Researcher: This site on a DUF1697 domain-containing protein from Methanobacterium mixes glycine-rich loops, polar side chains and positive charges. How does a minibinder grip a surface with so little hydrophobic material?

The target is MTTYISMVRGINVGSKRIKMADLRDIYTFLGFKPVKTYIQSGNVIFKSNIDDPDELGQRIAQKIFETYNYHVEIVIRTMEELKTVVQSCPFGNKEVEYLHVTFLSAIPGGDRVRSIDMENINGIKSTEEFKLLSKEIYLYLPEGYGRTKLNNNFFEKKLGLNATTRNWKTVNKLLEIAESL

The starting binder is NDAELEASLPPERRKLFEQLKAQQAAARAGEITPEGAAMNVADLLGNAPLSDEEFDMFMRVFERQ

A model of the two together, with the target as the first chain:
């Protein structure tokens, strides 16, 4: 049985409302138990015998669509992947309250990675930093996430992938919950 | 009004409020779609352990035209 962290994009803001108890019931219905949510924003930690993250994501999104008529995207990691994300952070000497991680739905293509690297050289403000490693983008944002142009829209356009972002405190909390599940 | 609400918030909640208003303003200016702003706010709120009342309040502020 593998422990997974899923991030359901864009719920509970705007038109896509799902109560956390009802979201946990969807995962339980699919056989994904035990299950926990963290905060009201689509962070769901669960266990499954299914080894294919794409199948898990498709089943969850389909059940949400059947129940609510919402089209959602879901980003999934295993507990071991999330542990690697925490261990691989390249900003070890930066203030942790300014760190964020953008989780991508897949590994981006090499041409798109090069495009992002060139943008980082030519146009990024001296106070902000980012580093793409595998399926994650580490962000150092001293002015905060809500004011940055280094948001999901920016990376999704450049990479052609779904993206969702959590601050460093939340990433570590999700790992803690996954380790104790 | 929004200014009075913001002034009544603790500092960490004020930061969240200001960042949320920045997304709303960007959407109104046509710099981002309303859906894109909502997605960014969802991630912003995904980092805050808000009470149900606080969450509902921030949602009302964001959705206000």
């Amino acid at each position: 049985m593998t422990t997974y962290i899923s991030m359901v994009r864009g719920i509970n803001v705007g038109s896509k409302r799902i109560k956390m108890a009802d979201l946990r019931d969807i995962y339980t219905f699919l056989g994904f138990k035990p299950v926990k949510t963290y905060i009201q924003s689509g962070n769901v930690i669960f266990k499954s015998n299914i080894d294919d993250p794409d199948e898990l994501g498709q089943r969850i999104a389909q059940k949400i669509f059947e129940t609510y008529n919402y089209h959602v995207e879901i980003v999934i990691r295993t507990m071991e992947e999330l542990k690697t994300v925490v261990q691989s952070c390249p900003f070890g000497n930066k203030e942790v309250e300014y760190l964020h991680v953008t989780f991508l739905s897949a590994i981006p293509g090499g041409d798109r990675v090069r495009s992002i690297d060139m943008e980082n050289i030519n146009g990024i403000k001296s106070t902000e930093e980012f580093k793409l490693l595998s399926k994650e983008i580490y962000l150092y944002l001293p002015e905060g996430y809500g004011r940055t142009k280094l948001n999901n829209n920016f990376f999704e356009k450049k990479l052609g992938l779904n993206a969702t972002t959590r601050n460093w405190k939340t990433v570590n909390k999700l790992l803690e919950i996954a380790e104790s599940l | 009004n929004d200014a009075e609400l913001e002034a009544s918030l603790p500092p960490e909640r004020r930061k969240l409020f200001e960042q949320l208003k920045a997304q709303q303003a960007a959407a109104r200016a046509g710099e981002i779609t309303p859906e894109g702003a909502a997605m960014n706010v969802a991630d912003l709120l995904g980092n805050a352990p808000l009470s149900d009342e606080e969450f509902d309040m921030f949602m009302r502020v964001f959705e206000r035209q």

Modeller: Polar groups must repay the cost of shedding water. Every structure and binding outcome here is computed, not measured.

Researcher: The binder's Glu18, in helix 2, forms a salt bridge with target Arg147, and its Asn40, in helix 3, rests against target Asn151. How does Glu18→Leu + Asn40→Gln change binding?

Modeller: It erodes predicted binding, and no reliable pose emerges. Losing the charge pair may matter, but either mutation could be responsible. The starting design remains the incumbent.

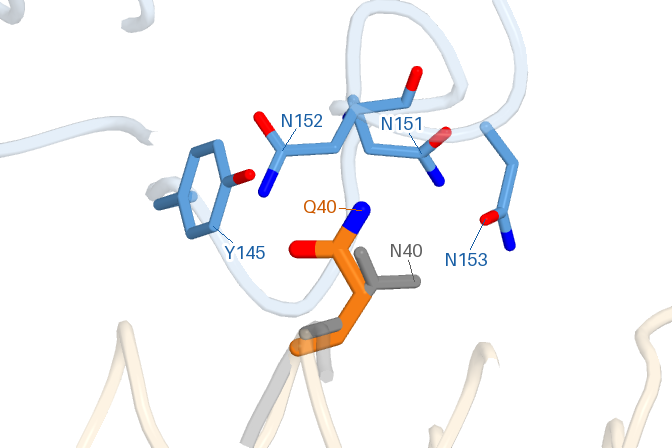
Asn40→Gln, overlaid on the earlier pose near Tyr145 and Asn151 to Asn153, with the old side chain gray, the new orange and target residues blue. Only one of the repeated predictions is pictured each time, with dashes for its possible hydrogen bonds; the text counts only contacts that most of the models share.

Researcher: Gln19, in helix 2, hydrogen-bonds to the target backbone at Tyr145 and Gly146. Claim: Gln19→Asp binds better than the incumbent. Agree?

Modeller: Agree, it is predicted to bind better and becomes the incumbent. Asp19 only packs against Gly146, but binder Ala22, Leu44 and Gly46 gain contacts with target Arg147, Tyr145 and Asn43, respectively. A short acid may settle well beside this positively charged loop.

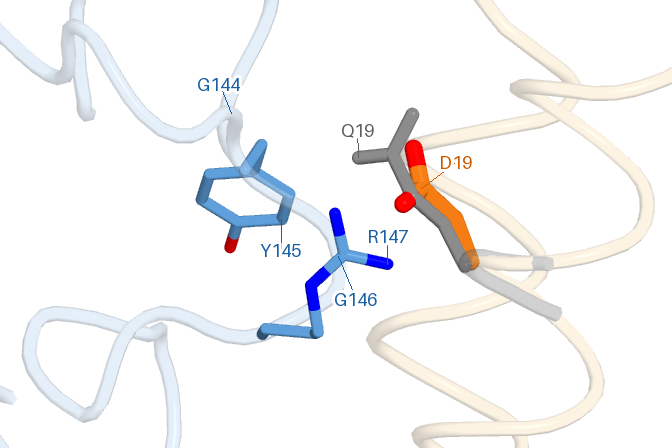
Gln19→Asp beside target Gly144 to Arg147.

Researcher: Met39, in helix 3, lies against target Arg9 and Gly10. Does Met39→Tyr leave binding unchanged?

Modeller: No, predicted binding goes up, and Tyr39 is carried forward. Its partners are the same; a flat ring probably covers the arginine and exposed glycine better.

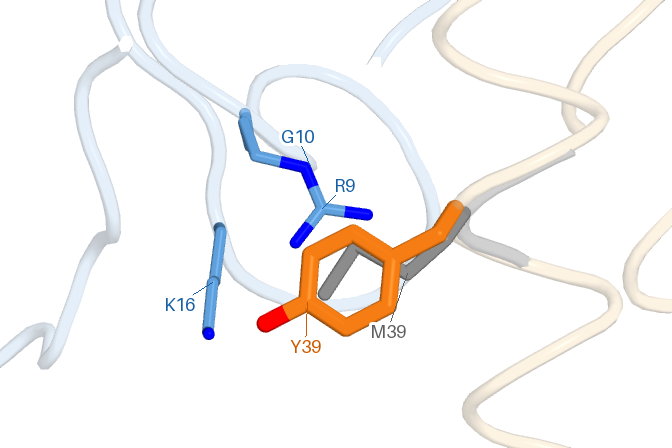
Met39→Tyr with target Arg9, Gly10 and Lys16.

Researcher: Gln23, in helix 2, hydrogen-bonds to target Gly146's backbone, while Ala38, in helix 3, grazes target Val13. Is Gln23→Asn + Ala38→Lys predicted to strengthen or weaken binding?

Modeller: To weaken it greatly, leaving no trustworthy pose. Asparagine may fall short of the backbone, or lysine may suit the basic surroundings poorly.

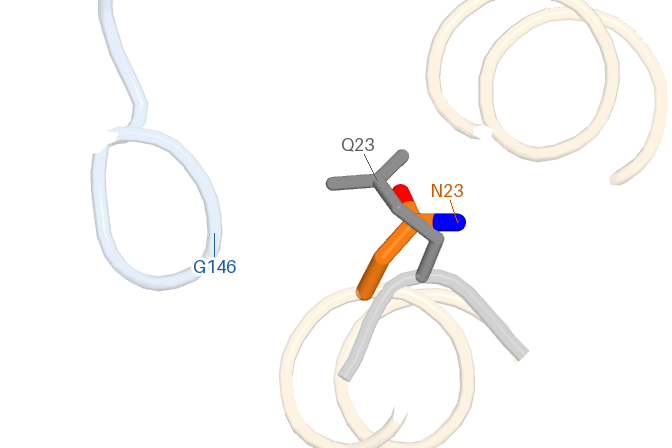
Gln23→Asn near target Gly146.

Researcher: Tyr39 covers target Arg9 and Gly10, and the binder's loop residue Ala48 brushes target Ile39. Tell me what Tyr39→Ser + Ala48→Ser does to affinity.

Modeller: It lowers predicted affinity sharply. Ser39 hydrogen-bonds to Arg9, Ser48 stays marginal, and binder Ile32 and Ala42 lose contacts. The missing ring is a plausible cause, though not isolated.

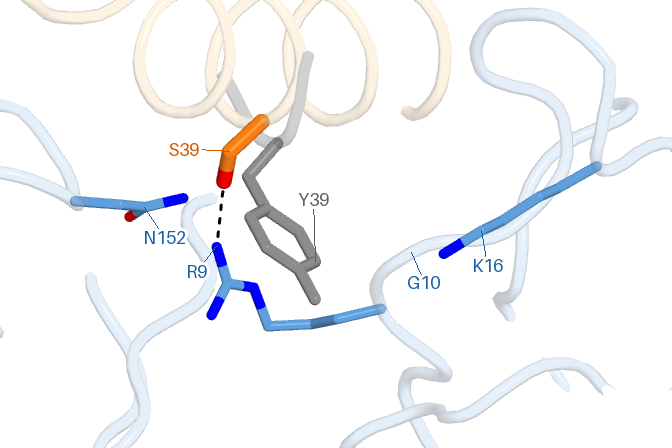
Tyr39→Ser with target Arg9, Gly10, Lys16 and Asn152.

Researcher: In that loop, Ala48 skims target Ile39, and Leu50's backbone hydrogen-bonds to target Gln40. How does Ala48→Val + Leu50→Phe change binding?

Modeller: It leaves predicted binding about as is, so the incumbent stays. Val48 still skims Ile39, Phe50 has no lasting partner, and binder Met59 and Phe62 leave target Val13. The mutations could be neutral or could cancel.

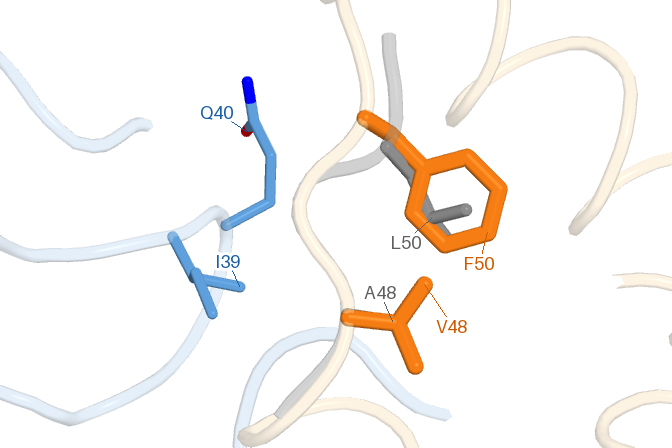
Ala48→Val + Leu50→Phe near target Ile39 and Gln40.

Researcher: Asp19 packs against target Gly146, and Val41, in helix 3, against target Val13. Claim: Asp19→Asn + Val41→Thr is the better binder. Agree?

Modeller: Disagree; it is predicted to bind far worse. Both positions keep their partners, but binder helix 4 loses its hold on Val13 and Gly14. Threonine's hydroxyl may disturb that hydrophobic cluster, or the lost charge may matter.

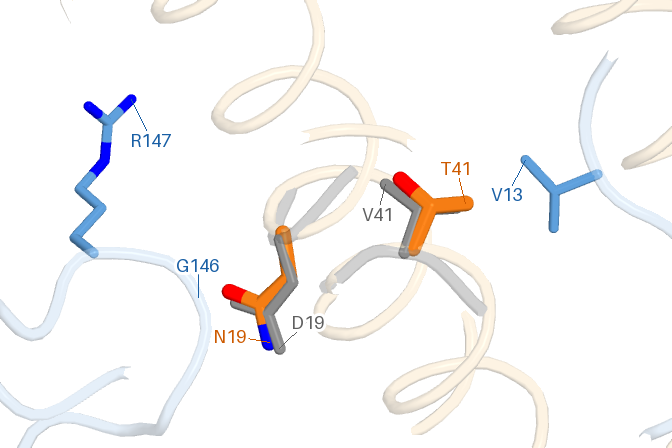
Asp19→Asn + Val41→Thr with target Val13, Gly146 and Arg147.

Researcher: Gly46, in helix 3, bonds through its backbone to target Asn43. Does Gly46→Met leave binding unchanged?

Modeller: No, predicted binding drops steeply. Methionine touches target Ser41, Asn43 and Arg166, but binder Asn40 and Pro49 lose contacts. The helix probably sits too close here to accommodate a long side chain.

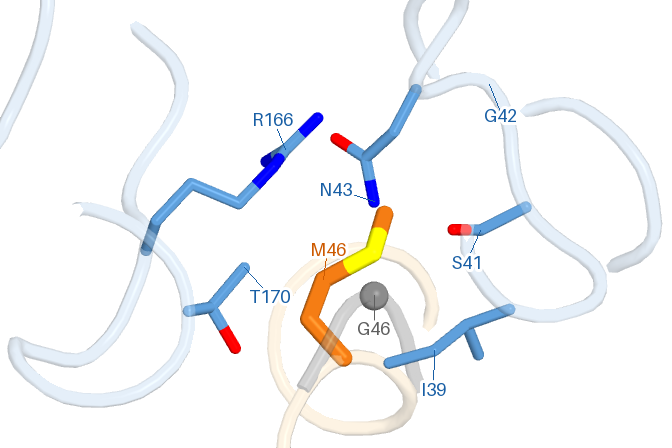
Gly46→Met among target Ser41, Asn43, Arg166 and their neighbours.

Researcher: Leu44, in helix 3, leans on target Tyr145, and Leu50's backbone holds target Gln40. Should Leu44→Ala + Leu50→Arg strengthen or weaken binding?

Modeller: It is predicted to weaken it severely, with no dependable pose. Alanine may give up useful packing, while arginine adds charge near a basic site; their effects can't be separated.

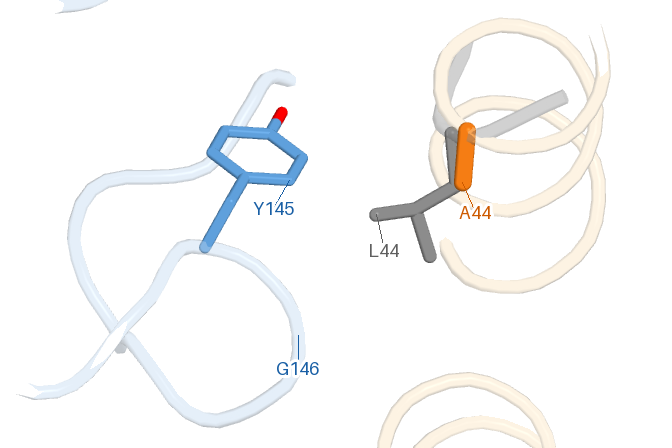
Leu44→Ala, overlaid on the earlier pose, near target Tyr145 and Gly146.

Researcher: Ala48 still only brushes target Ile39. What does Ala48→Val alone do to affinity?

Modeller: It raises predicted affinity, making a new incumbent. Val48 remains peripheral, so local contacts don't explain the gain, although binder Asp19 and Ala22 add contacts with target Gly146. This suggests Phe50 cancelled the benefit earlier.

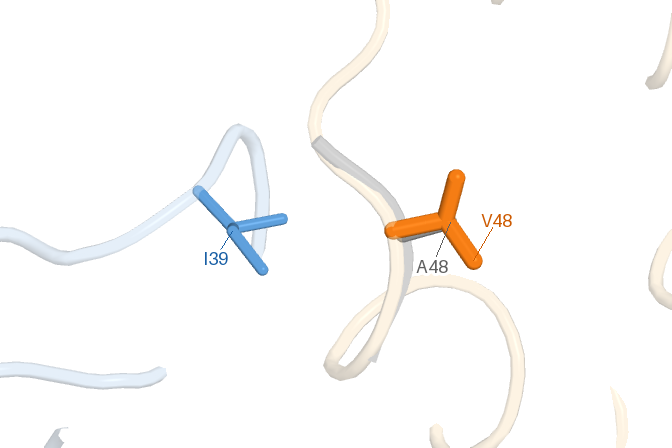
Ala48→Val beside target Ile39.

Researcher: Ala38 grazes target Val13, and Phe55, in helix 4, packs against target Asn12 and Gln40. How does Ala38→Ser + Phe55→Tyr change binding?

Modeller: It boosts predicted binding, and both are kept. Tyr55 packs against and hydrogen-bonds to target Arg17 and Asn12, the latter bond going to backbone, though binder Asp52 releases Gln40. Ser38 stays marginal. The added tyrosine hydroxyl plausibly helps, but neither mutation appears alone.

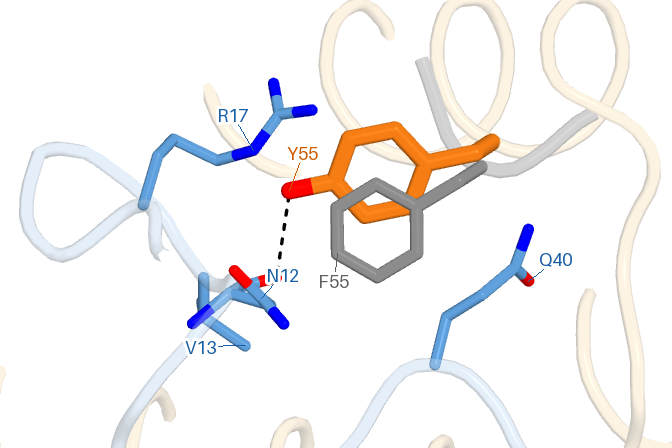
Phe55→Tyr with target Asn12, Val13, Arg17 and Gln40.

Researcher: Leu50 still offers its backbone to target Gln40. Claim: Leu50→Glu beats the incumbent. Agree?

Modeller: Disagree; predicted binding is much worse. Glu50 finds no stable partner, and binder Glu12 loses its salt bridge to target Lys169. Since phenylalanine also loses the Gln40 bond, leucine may help shape the binder's loop.

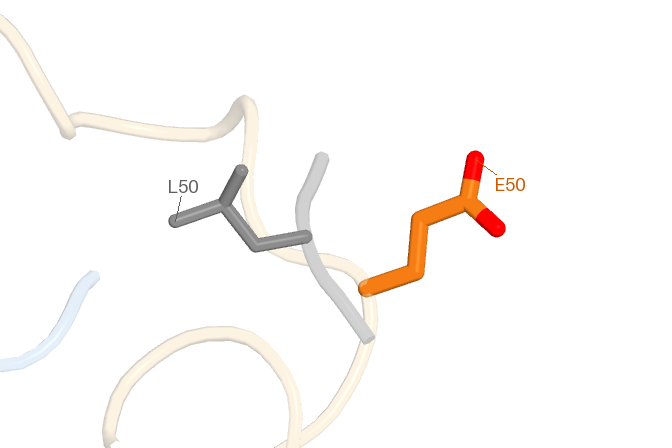
Leu50→Glu, with the old binder overlaid on the new pose and no target residue near enough to draw.

Researcher: Val48 lightly touches target Ile39. Does Val48→Phe leave binding unchanged?

Modeller: No, predicted binding goes down. The ring merely skims target Ile39, Gln40 and Asn167, and the salt bridge to Lys169 disappears. Modest bulk seems to suit this position best.

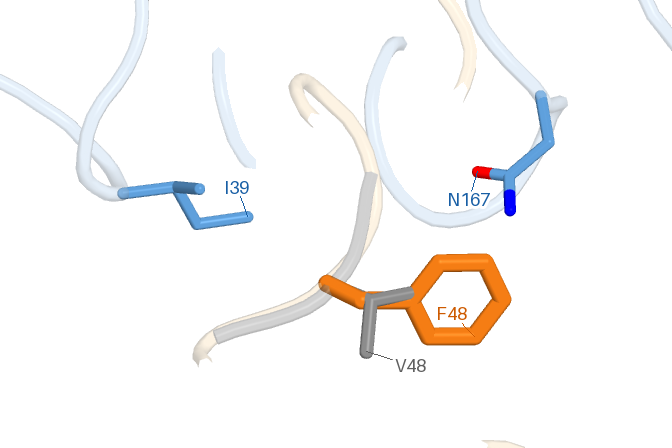
Val48→Phe near target Ile39 and Asn167.

Researcher: Asp43, in helix 3, hydrogen-bonds to target Asn152, Thr164 and Thr165's backbone, and pairs with Arg166. Is Asp43→Thr predicted to strengthen or weaken binding?

Modeller: To weaken it greatly. Threonine only packs against target Tyr145 and Thr165. Without the carboxylate, that polar network is gone, which probably explains the loss.

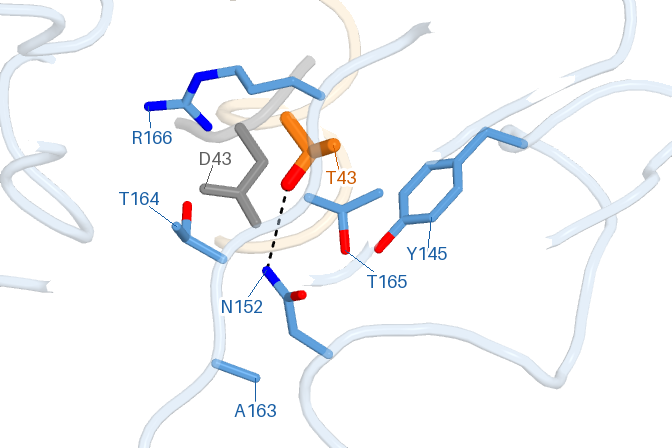
Asp43→Thr with target Tyr145, Asn152 and Ala163 to Arg166.

Researcher: From the same Asp43 network, what does Asp43→Glu do to affinity?

Modeller: It lowers predicted affinity sharply too. Glutamate keeps the bonds to target Thr164, Thr165 and Arg166 but loses Asn152, while binder Glu12, Asn40 and Val41 give up contacts. The extra methylene probably displaces the helix, so charge alone seems insufficient.

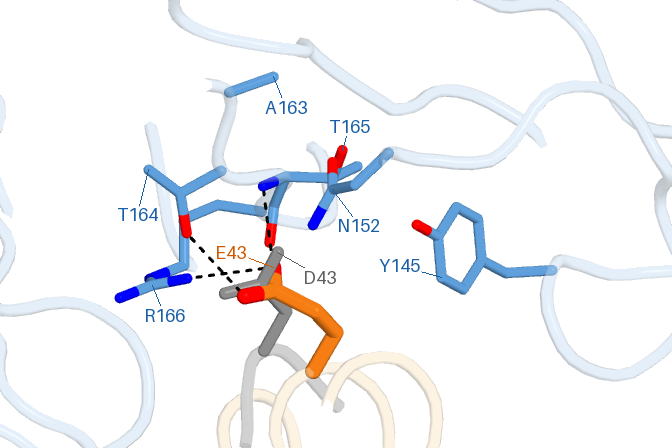
Asp43→Glu with target Tyr145, Asn152 and Ala163 to Arg166.

Researcher: Leu45, in helix 3, lightly touches target Asn12, Val13, Ile39 and Ser41. How does Leu45→Lys change binding?

Modeller: It badly erodes predicted binding. Lysine bonds to Asn12's backbone, but binder Tyr55 and Glu63 lose their bonds to target Arg17 and Gly14. A charge in this partly hydrophobic spot may unsettle helix 4.

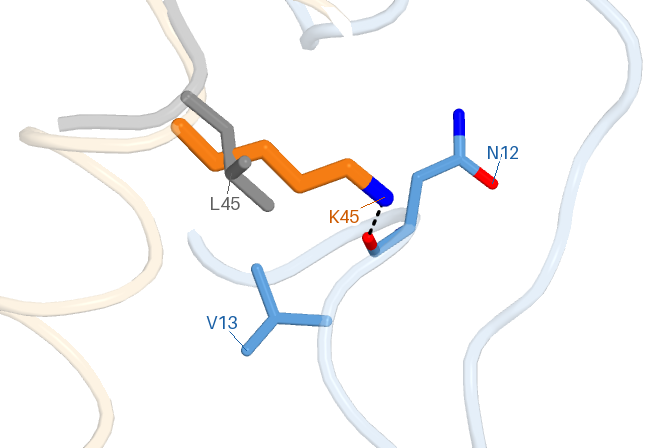
Leu45→Lys beside target Asn12 and Val13.

Researcher: Ala42, in helix 3, sits against target Gly10. Claim: Ala42→Leu improves on the incumbent. Agree?

Modeller: Disagree; it is predicted to bind far worse. Leucine reaches both Gly10 and Val13, but binder Val41 loses Val13 and Tyr55 loses its bond to Arg17. The larger side chain probably crowds the target loop.

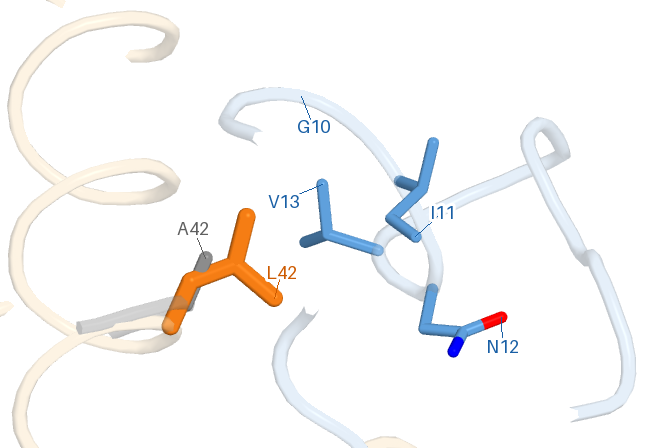
Ala42→Leu against target Gly10 to Val13.

Researcher: Which design is best overall?

Modeller: The one carrying Gln19→Asp + Ala38→Ser + Met39→Tyr + Ala48→Val + Phe55→Tyr. It has a confidently modelled interface and is predicted to bind far better than the start.

Its sequence is NDAELEASLPPERRKLFEDLKAQQAAARAGEITPEGASYNVADLLGNVPLSDEEYDMFMRVFERQ

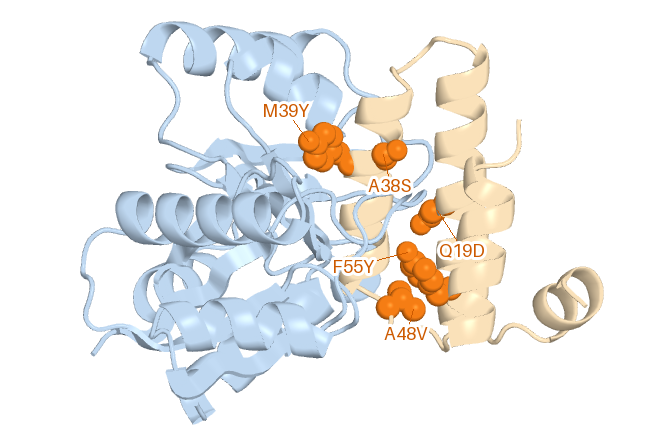
The final complex, with the target pale blue, the binder pale orange and side chains that differ from the start as orange spheres.

Researcher: What does this target want from a binder?

Modeller: The predictions favor a close-fitting helix 3. Binder Asp43 supplies an acid of just the right length for target Asn152, Thr164, Thr165 and Arg166, with small Ala42 and Gly46 nearby and Tyr39 covering target Arg9 and Gly10. Binder Asn40 and Asn47 add hydrogen bonds.

Around that core, they favor Asp19 by target Gly146, leucines at binder positions 45 and 50, and a modest valine at 48. With less direct evidence, they support Tyr55 by target Asn12 and Arg17, Leu44 on target Tyr145, and hydrophobic Val41, Met59 and Phe62 around target Val13.

They argue against bulk at binder positions 42, 46 and 48, lysine at 45, glutamate at 50, and lengthening or neutralizing Asp43. A new local contact is a poor trade when it loosens the rest of the interface.